Q: What surface does this minibinder cover on its target, a bacterial thioredoxin domain protein?

Target: MDELKGAAGADEVCVAVLCAAWCRTCDAYAPVLDAVAAEFPGLARRWIDIEDEADLVGDLDVETFPTVLVFDRAAVRFCGPLTPQPETLRRVLRAALDDPRPARALAPEVAELAGRLRDEVFA

Starting binder: QLMRYRPVTVRVTVDGREEERTLYFYVDGASPSPRVVAAEFFLSGRYYVVRLAVETNNGIERHEHAVRRPR

Co-folded model of the target and the binder:
């Protein structure tokens, strides 16, 4: 199964999902992330528990779950809560790959988190 | 599909007092009139957590909303 449908540049990008252990929606979302991300060969992925990894998350307020962050080595392409359906994530990833421009009006805490993640994800 | 946040006012007990809180939860465009049918409040670490059961066109959805406690 070749997943080359507009996945150009997916190996330049990471999708991070911010969730919590008490979040029932998040329990159901983990396999959604796995399935959808597999459609984008080379796409890095990172599941983040906001309590277990509080130092990584820093001062970012995550109020709604799942919250998704899509970033590359230079920019954050998307950050926001998503409904947990696979089609929603697929649409967001497709749009982010098709338009690599930085997302607008991001809280500085989002950029700070992405910065810490880049050191981990992109050697 | 248009995706939008919808404000919902719930009553929660915070430190023994009943308070009204306005929460924003994500609504797909196919559920124009979601209704909160249950709410649960609890504390976890630094978070006040509200767990909502919302009746939608697709049945009951569960939503978690968290507010980080002040330092």
């Amino acid at each position: 199964m070749d997943e080359l449908k507009g996945a150009a540049g997916a190996d330049e990008v990471c999708v991070a999902v911010l969730c919590a252990a008490w979040c029932r929606t998040c329990d159901a979302y983990a396999p959604v992330l796995d399935a959808v991300a597999a459609e984008f060969p080379g796409l890095a992925r990172r599941w983040i528990d906001i309590e277990d990894e509080a130092d990584l998350v820093g001062d970012l307020d995550v109020e709604t779950f799942p919250t998704v962050l899509v970033f590359d080595r230079a920019a954050v392409r998307f950050c926001g809560p998503l409904t947990p359906q696979p089609e929603t994530l697929r649409r967001v990833l497709r749009a982010a790959l098709d338009d690599p421009r930085p997302a607008r009006a991001l809280a500085p805490e989002v950029a700070e988190l992405a910065g810490r993640l880049r050191d981990e994800v992109f050697a | 599909q248009l995706m939008r946040y919808r404000p919902v006012t719930v009553r929660v007990t915070v430190d023994g007092r009943e308070e009204e809180r306005t929460l924003y939860f994500y609504v797909d465009g196919a559920s124009p009139s979601p209704r909160v049918v249950a709410a649960e409040f609890f504390l976890s670490g630094r978070y006040y957590v509200v767990r909502l059961a919302v009746e939608t066109n697709n049945g009951i959805e569960r939503h978690e909303h968290a507010v980080r406690r002040p330092r």

A: Mostly loops. Binder F42 and V49 lie against target W22, binder E64 hydrogen-bonds to target R24 and T25, and binder A66 pairs backbones with target E63. The edges reach target E51 and P81. All structures and binding outcomes here are computed predictions, not assay measurements.

Q: What does the first trial, E64F/R71E, do?

A: Predicted affinity decreases. Binder E64, on strand 5, hydrogen-bonds to the target's R24 and T25 backbone, which phenylalanine's side chain cannot do, and the mutant has no reliable placement. Binder R71 has no stable contact, so E64F is the likelier cause.

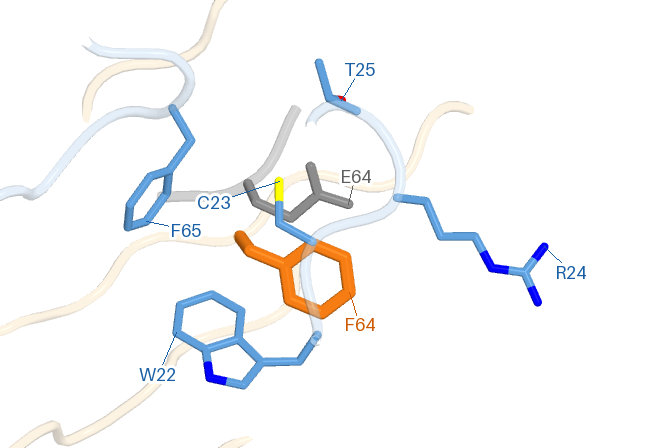
E64F beside target W22, R24 and T25, with the old side chain gray, the new one orange and target residues blue. Throughout, dashed lines are the polar contacts of just the one model drawn; the text goes by what most predictions agree on, which may be fewer bonds.

Q: And H63S?

A: It increases predicted affinity and is kept. Both histidine and serine only graze target T25, while binder R62 and H65 lose hydrogen bonds, so the contacts do not explain the gain.

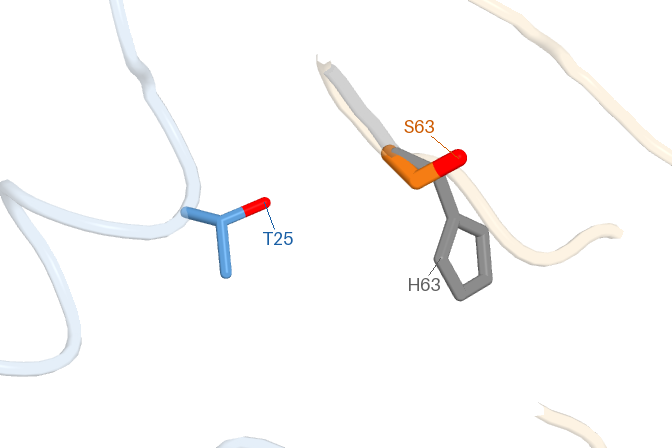
H63S beside target T25.

Q: What happens with E64H?

A: Predicted affinity decreases sharply against the best design so far, and no dependable pose emerges. Glutamate's carboxylate can accept several hydrogen bonds around target T25, an arrangement histidine probably cannot reproduce.

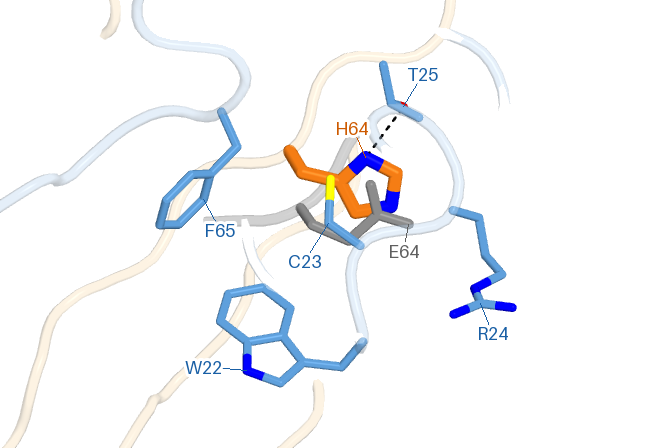
E64H beside target C23, R24 and T25.

Q: How does Y26I/G45R fare?

A: Predicted affinity increases, and both mutations carry forward. On strand 2, isoleucine retains tyrosine's contacts with target T64 and P81 but leaves T83. Binder loop position 45 still only brushes target E51, though its neighbour R46 gains a backbone hydrogen bond to that glutamate and contact with target A54. Replacing flexible glycine may settle the loop, but neither mutation is isolated.

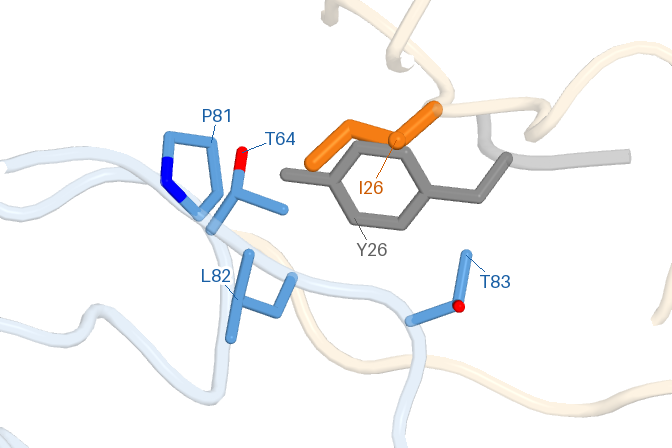
Y26I beside target T64, P81 and T83.

Q: What about Y24R/R62Y?

A: There is a large increase in predicted affinity, and both are adopted. Binder position 24 goes from grazing target T64 to forming a salt bridge with target E63. Binder Y62 rests on target R24 and hydrogen-bonds to it, and its backbone bonds to target T25, which the arginine only skimmed. Removing a positive charge near target R24 may help, though either mutation could contribute.

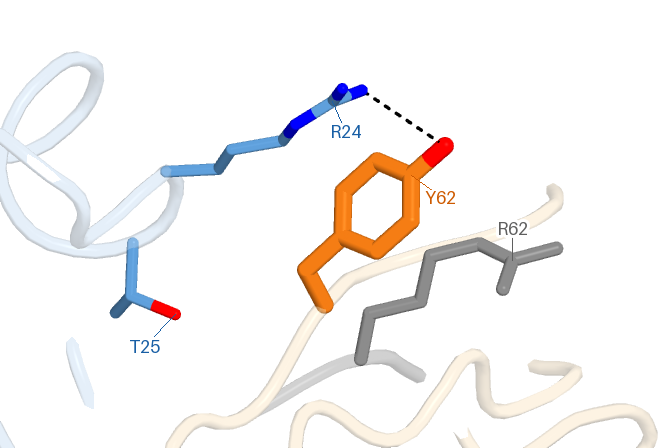
R62Y beside target R24 and T25.

Q: And V49F/R51V?

A: Predicted affinity decreases steeply, with no trustworthy pose. On strand 4, binder V49 sits against target W22, while binder R51 bonds to that tryptophan's backbone and lies along target R24. Phenylalanine may crowd the tryptophan, and valine cannot supply arginine's hydrogen bond.

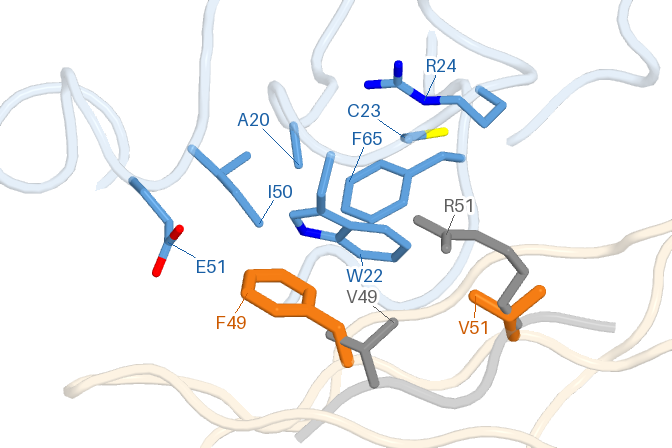
V49F/R51V beside target W22, R24 and I50.

Q: What comes of D28K/E64I?

A: A large decrease in predicted affinity, and the binder's placement becomes uncertain. Binder D28 hardly reaches target T83, whereas E64 bonds to the target's R24 and T25 backbone. Isoleucine would leave those polar groups without their partner, making it the main suspect.

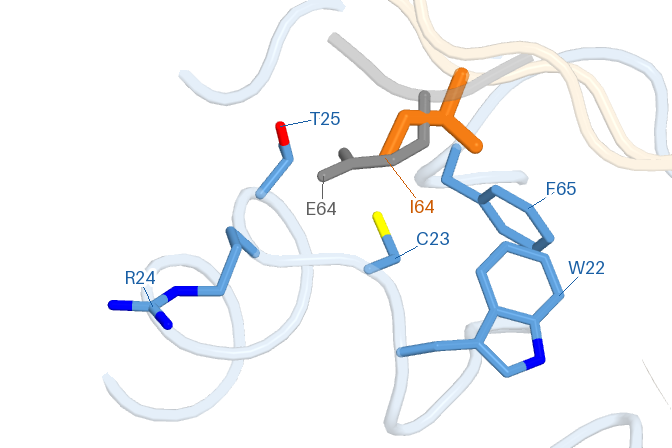
E64I beside target W22, R24 and T25.

Q: How about A66N?

A: This mutation alone greatly decreases predicted affinity, leaving no reliable pose. Binder A66 pairs backbones with target E63 and tucks its methyl group against target F65. The larger, polar asparagine probably fits that hydrophobic spot poorly.

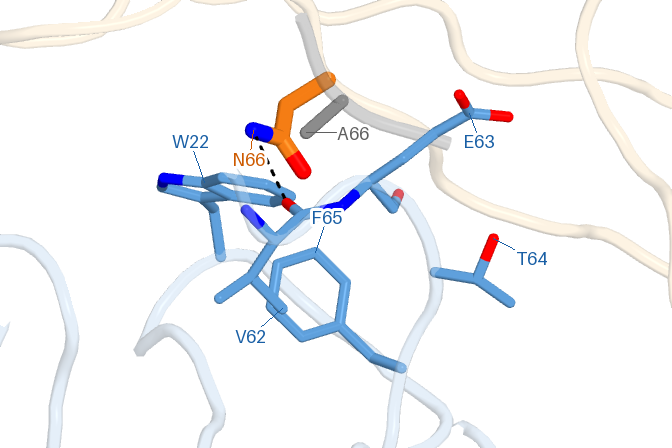
A66N beside target W22, E63 and F65.

Q: What does M3D/L43I do?

A: Predicted affinity decreases markedly. Binder M3, on strand 1, lies against target L82 and T88, contacts that the short, charged aspartate loses. Binder position 43 has no steady contact before or after, which points toward the lost methionine.

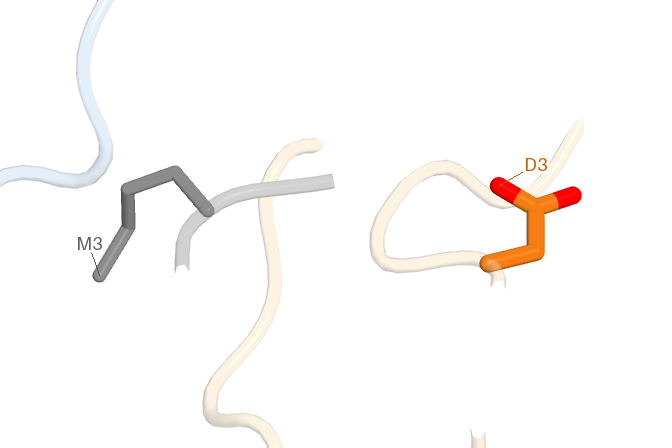
M3D, with the old binder laid onto the new pose.

Q: And R24V/S63E?

A: The pair strongly decreases predicted affinity. Valine loses binder R24's salt bridge to target E63, while binder position 63 still just skims target T25. The lost bridge or the added negative charge beside binder E64 could be responsible; this trial cannot separate them.

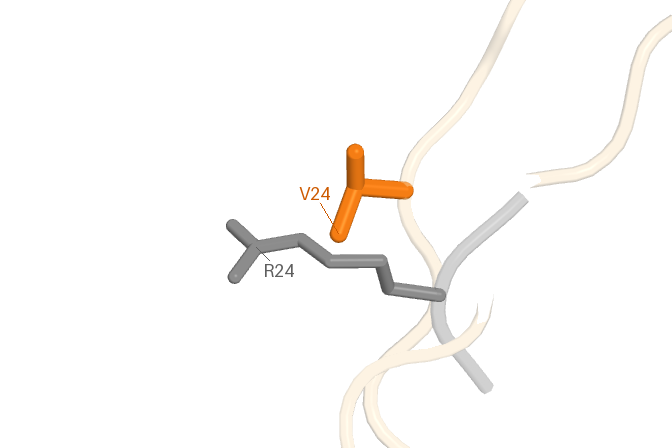
R24V, with the old binder laid onto the new pose.

Q: What does E64H do on the present design?

A: Again predicted affinity decreases sharply, without a dependable pose. Here the glutamate nestles against target W22, C23 and F65 while bonding to target R24 and T25, so both its shape and charge may matter.

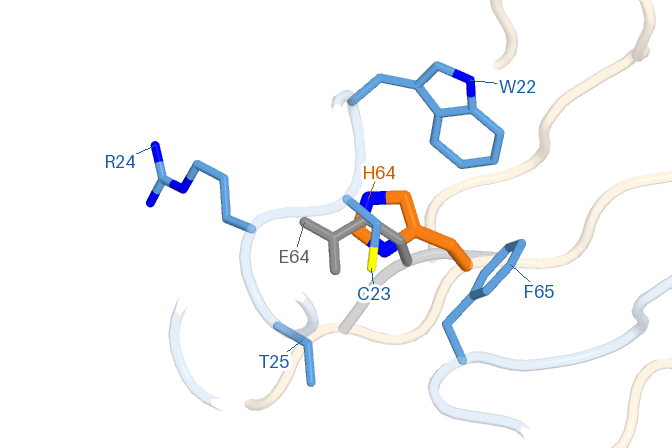
E64H beside target W22, C23 and F65.

Q: How does L23I/Y62N turn out?

A: Predicted affinity increases, making this the best design so far. Binder position 23 has no lasting target contact either way. Asparagine gives up tyrosine's hydrogen bond to target R24 but still rests on it and keeps the backbone bond to target T25. Binder I26 also regains contact with target T64.

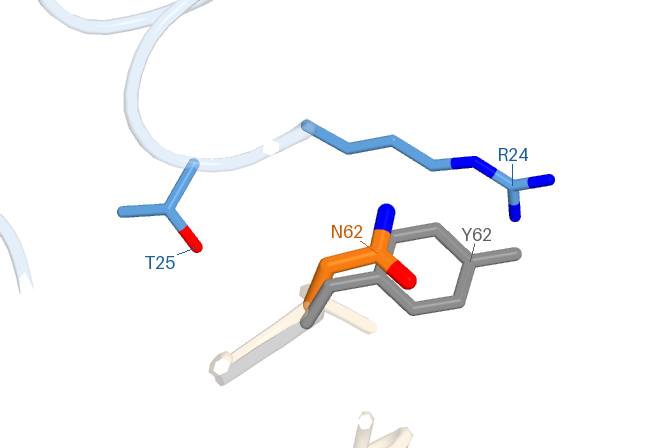
Y62N beside target R24 and T25.

Q: What about R51Y/A66L?

A: Predicted affinity decreases greatly. Tyrosine loses arginine's bond to the target W22 backbone and scarcely meets target R24. Leucine keeps the backbone pairing and touches more of the target, adding W22 and V62. That extra contact may represent crowding, or simply fail to repay the lost bond.

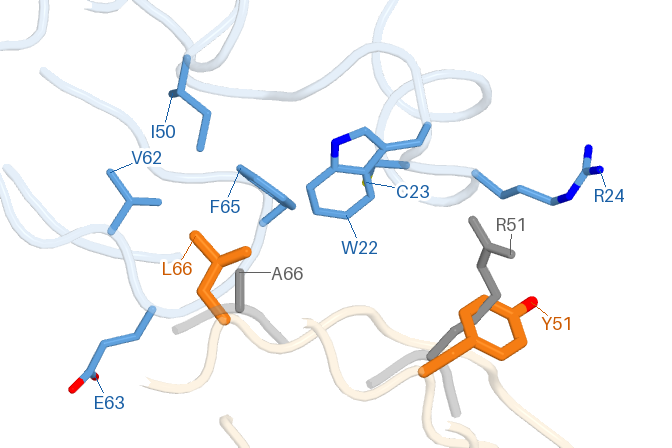
R51Y/A66L beside target W22, R24, V62 and F65.

Q: And N62Y on its own?

A: It brings a large decrease in predicted affinity, even though the hydrogen bond to target R24 returns and the other contacts persist. This isolates a preference for asparagine when binder I23 is present, which the contacts do not explain.

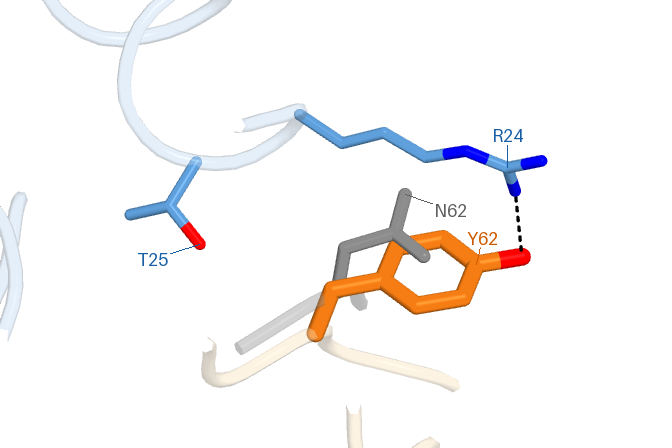
N62Y beside target R24 and T25.

Q: What happens with Y5Q/R24K?

A: Predicted affinity is about unchanged, and the pair is not kept. Binder position 5 loses a faint contact with target P81, and lysine brushes target T64 instead of bridging to target E63. The salt bridge therefore looks dispensable, at least while a positive charge remains there.

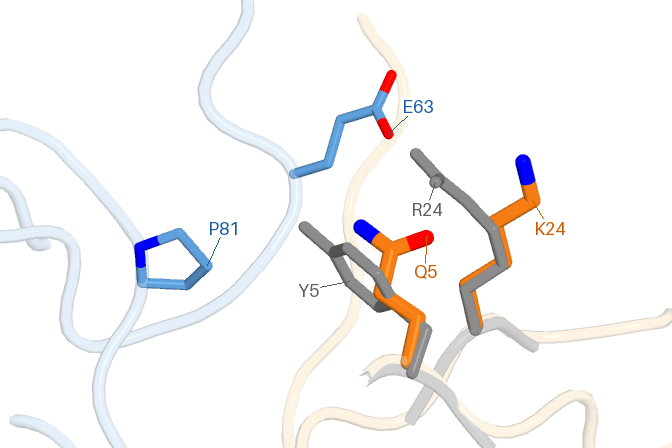
Y5Q/R24K beside target E63 and P81.

Q: And E64H, now with binder N62 in place?

A: Predicted affinity again decreases steeply, with no reliable placement. Glutamate's bonds to target R24 and T25 seem just as important in this background.

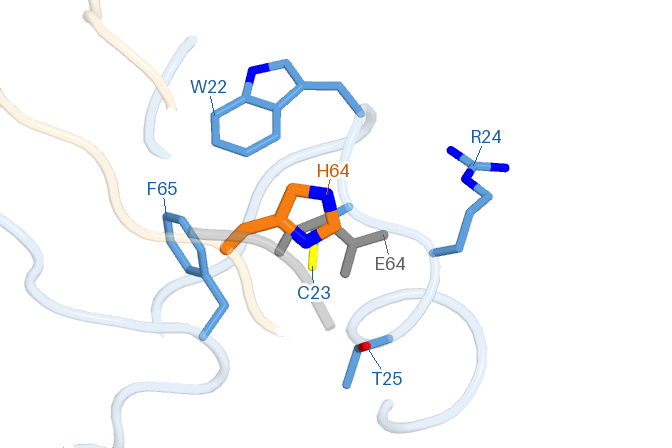
E64H beside target W22, R24 and T25.

Q: How does L43E fare?

A: Predicted affinity holds roughly level, and leucine stays. Neither side chain at this strand 3 position engages the target steadily. Such tolerance supports M3D as the damaging half of M3D/L43I.

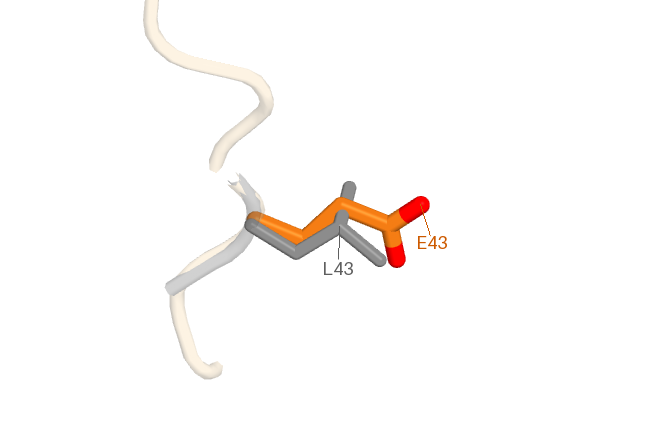
L43E, with no target residue near enough to draw.

Q: What does I26N/R46L do?

A: It decreases predicted affinity substantially. Polar asparagine loses isoleucine's packing against target T64 and P81. Leucine preserves the backbone bond to target E51 but loses arginine's contact with target A54. Binder R24's salt bridge also disappears, and either mutation could be at fault.

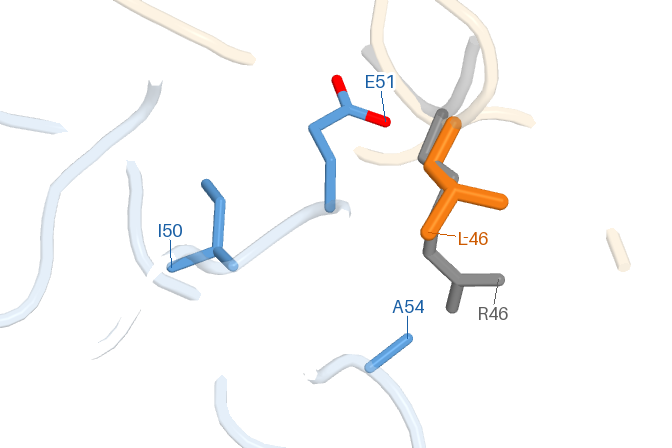
R46L beside target I50, E51 and A54.

Q: And V27I?

A: Predicted affinity decreases sharply. Valine only grazes target T83, isoleucine makes no steady contact, and binder E64 loses touch with target W22. The extra bulk might shift the binder's sheet, but these small contact changes hardly explain so large a loss.

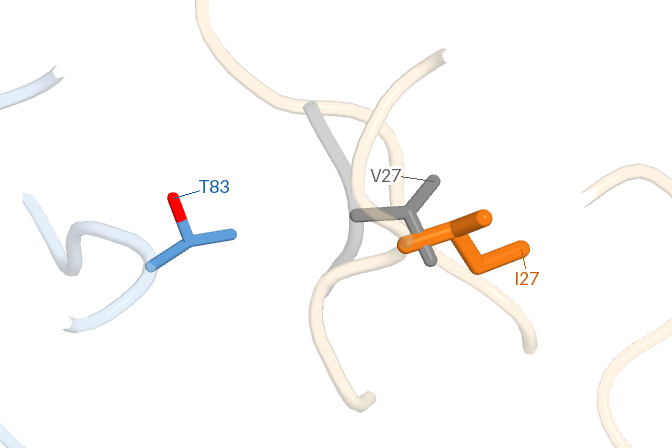
V27I beside target T83.

Q: Which design is best overall?

A: The one carrying L23I/Y24R/Y26I/G45R/R62N/H63S, with a confidently modelled interface and far higher predicted affinity than the start.

Its sequence: QLMRYRPVTVRVTVDGREEERTIRFIVDGASPSPRVVAAEFFLSRRYYVVRLAVETNNGIENSEHAVRRPR

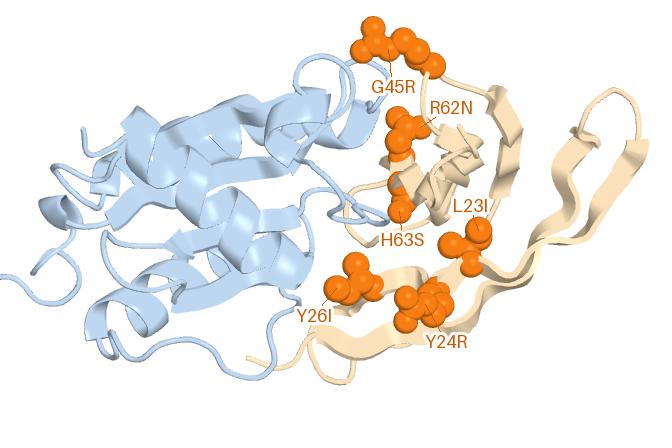
The final complex, with the target pale blue, the binder pale orange and side chains that differ from the start as orange spheres.

Q: What does this target want from a binder?

A: The predictions favor, most consistently, glutamate at binder position 64, bonding to the loop at target R24 and T25. They favor a small alanine at binder 66, against target F65, and retaining binder V49 and R51 beside target W22, which binder F42 and Y47 also cover. At binder 62, asparagine is preferred to tyrosine.

Paired mutations suggest, less firmly, hydrophobic side chains at binder 3 and 26, near target L82 and P81, a positive charge at binder 24 near target E63, and arginines at binder 45 and 46 by target E51. Binder S63 and V27 are favored despite little direct contact.

The changes to avoid are replacing binder E64, enlarging binder 27, 49 or 66, and making binder 3 or 26 polar. An added contact or hydrogen bond does not by itself mean higher predicted affinity.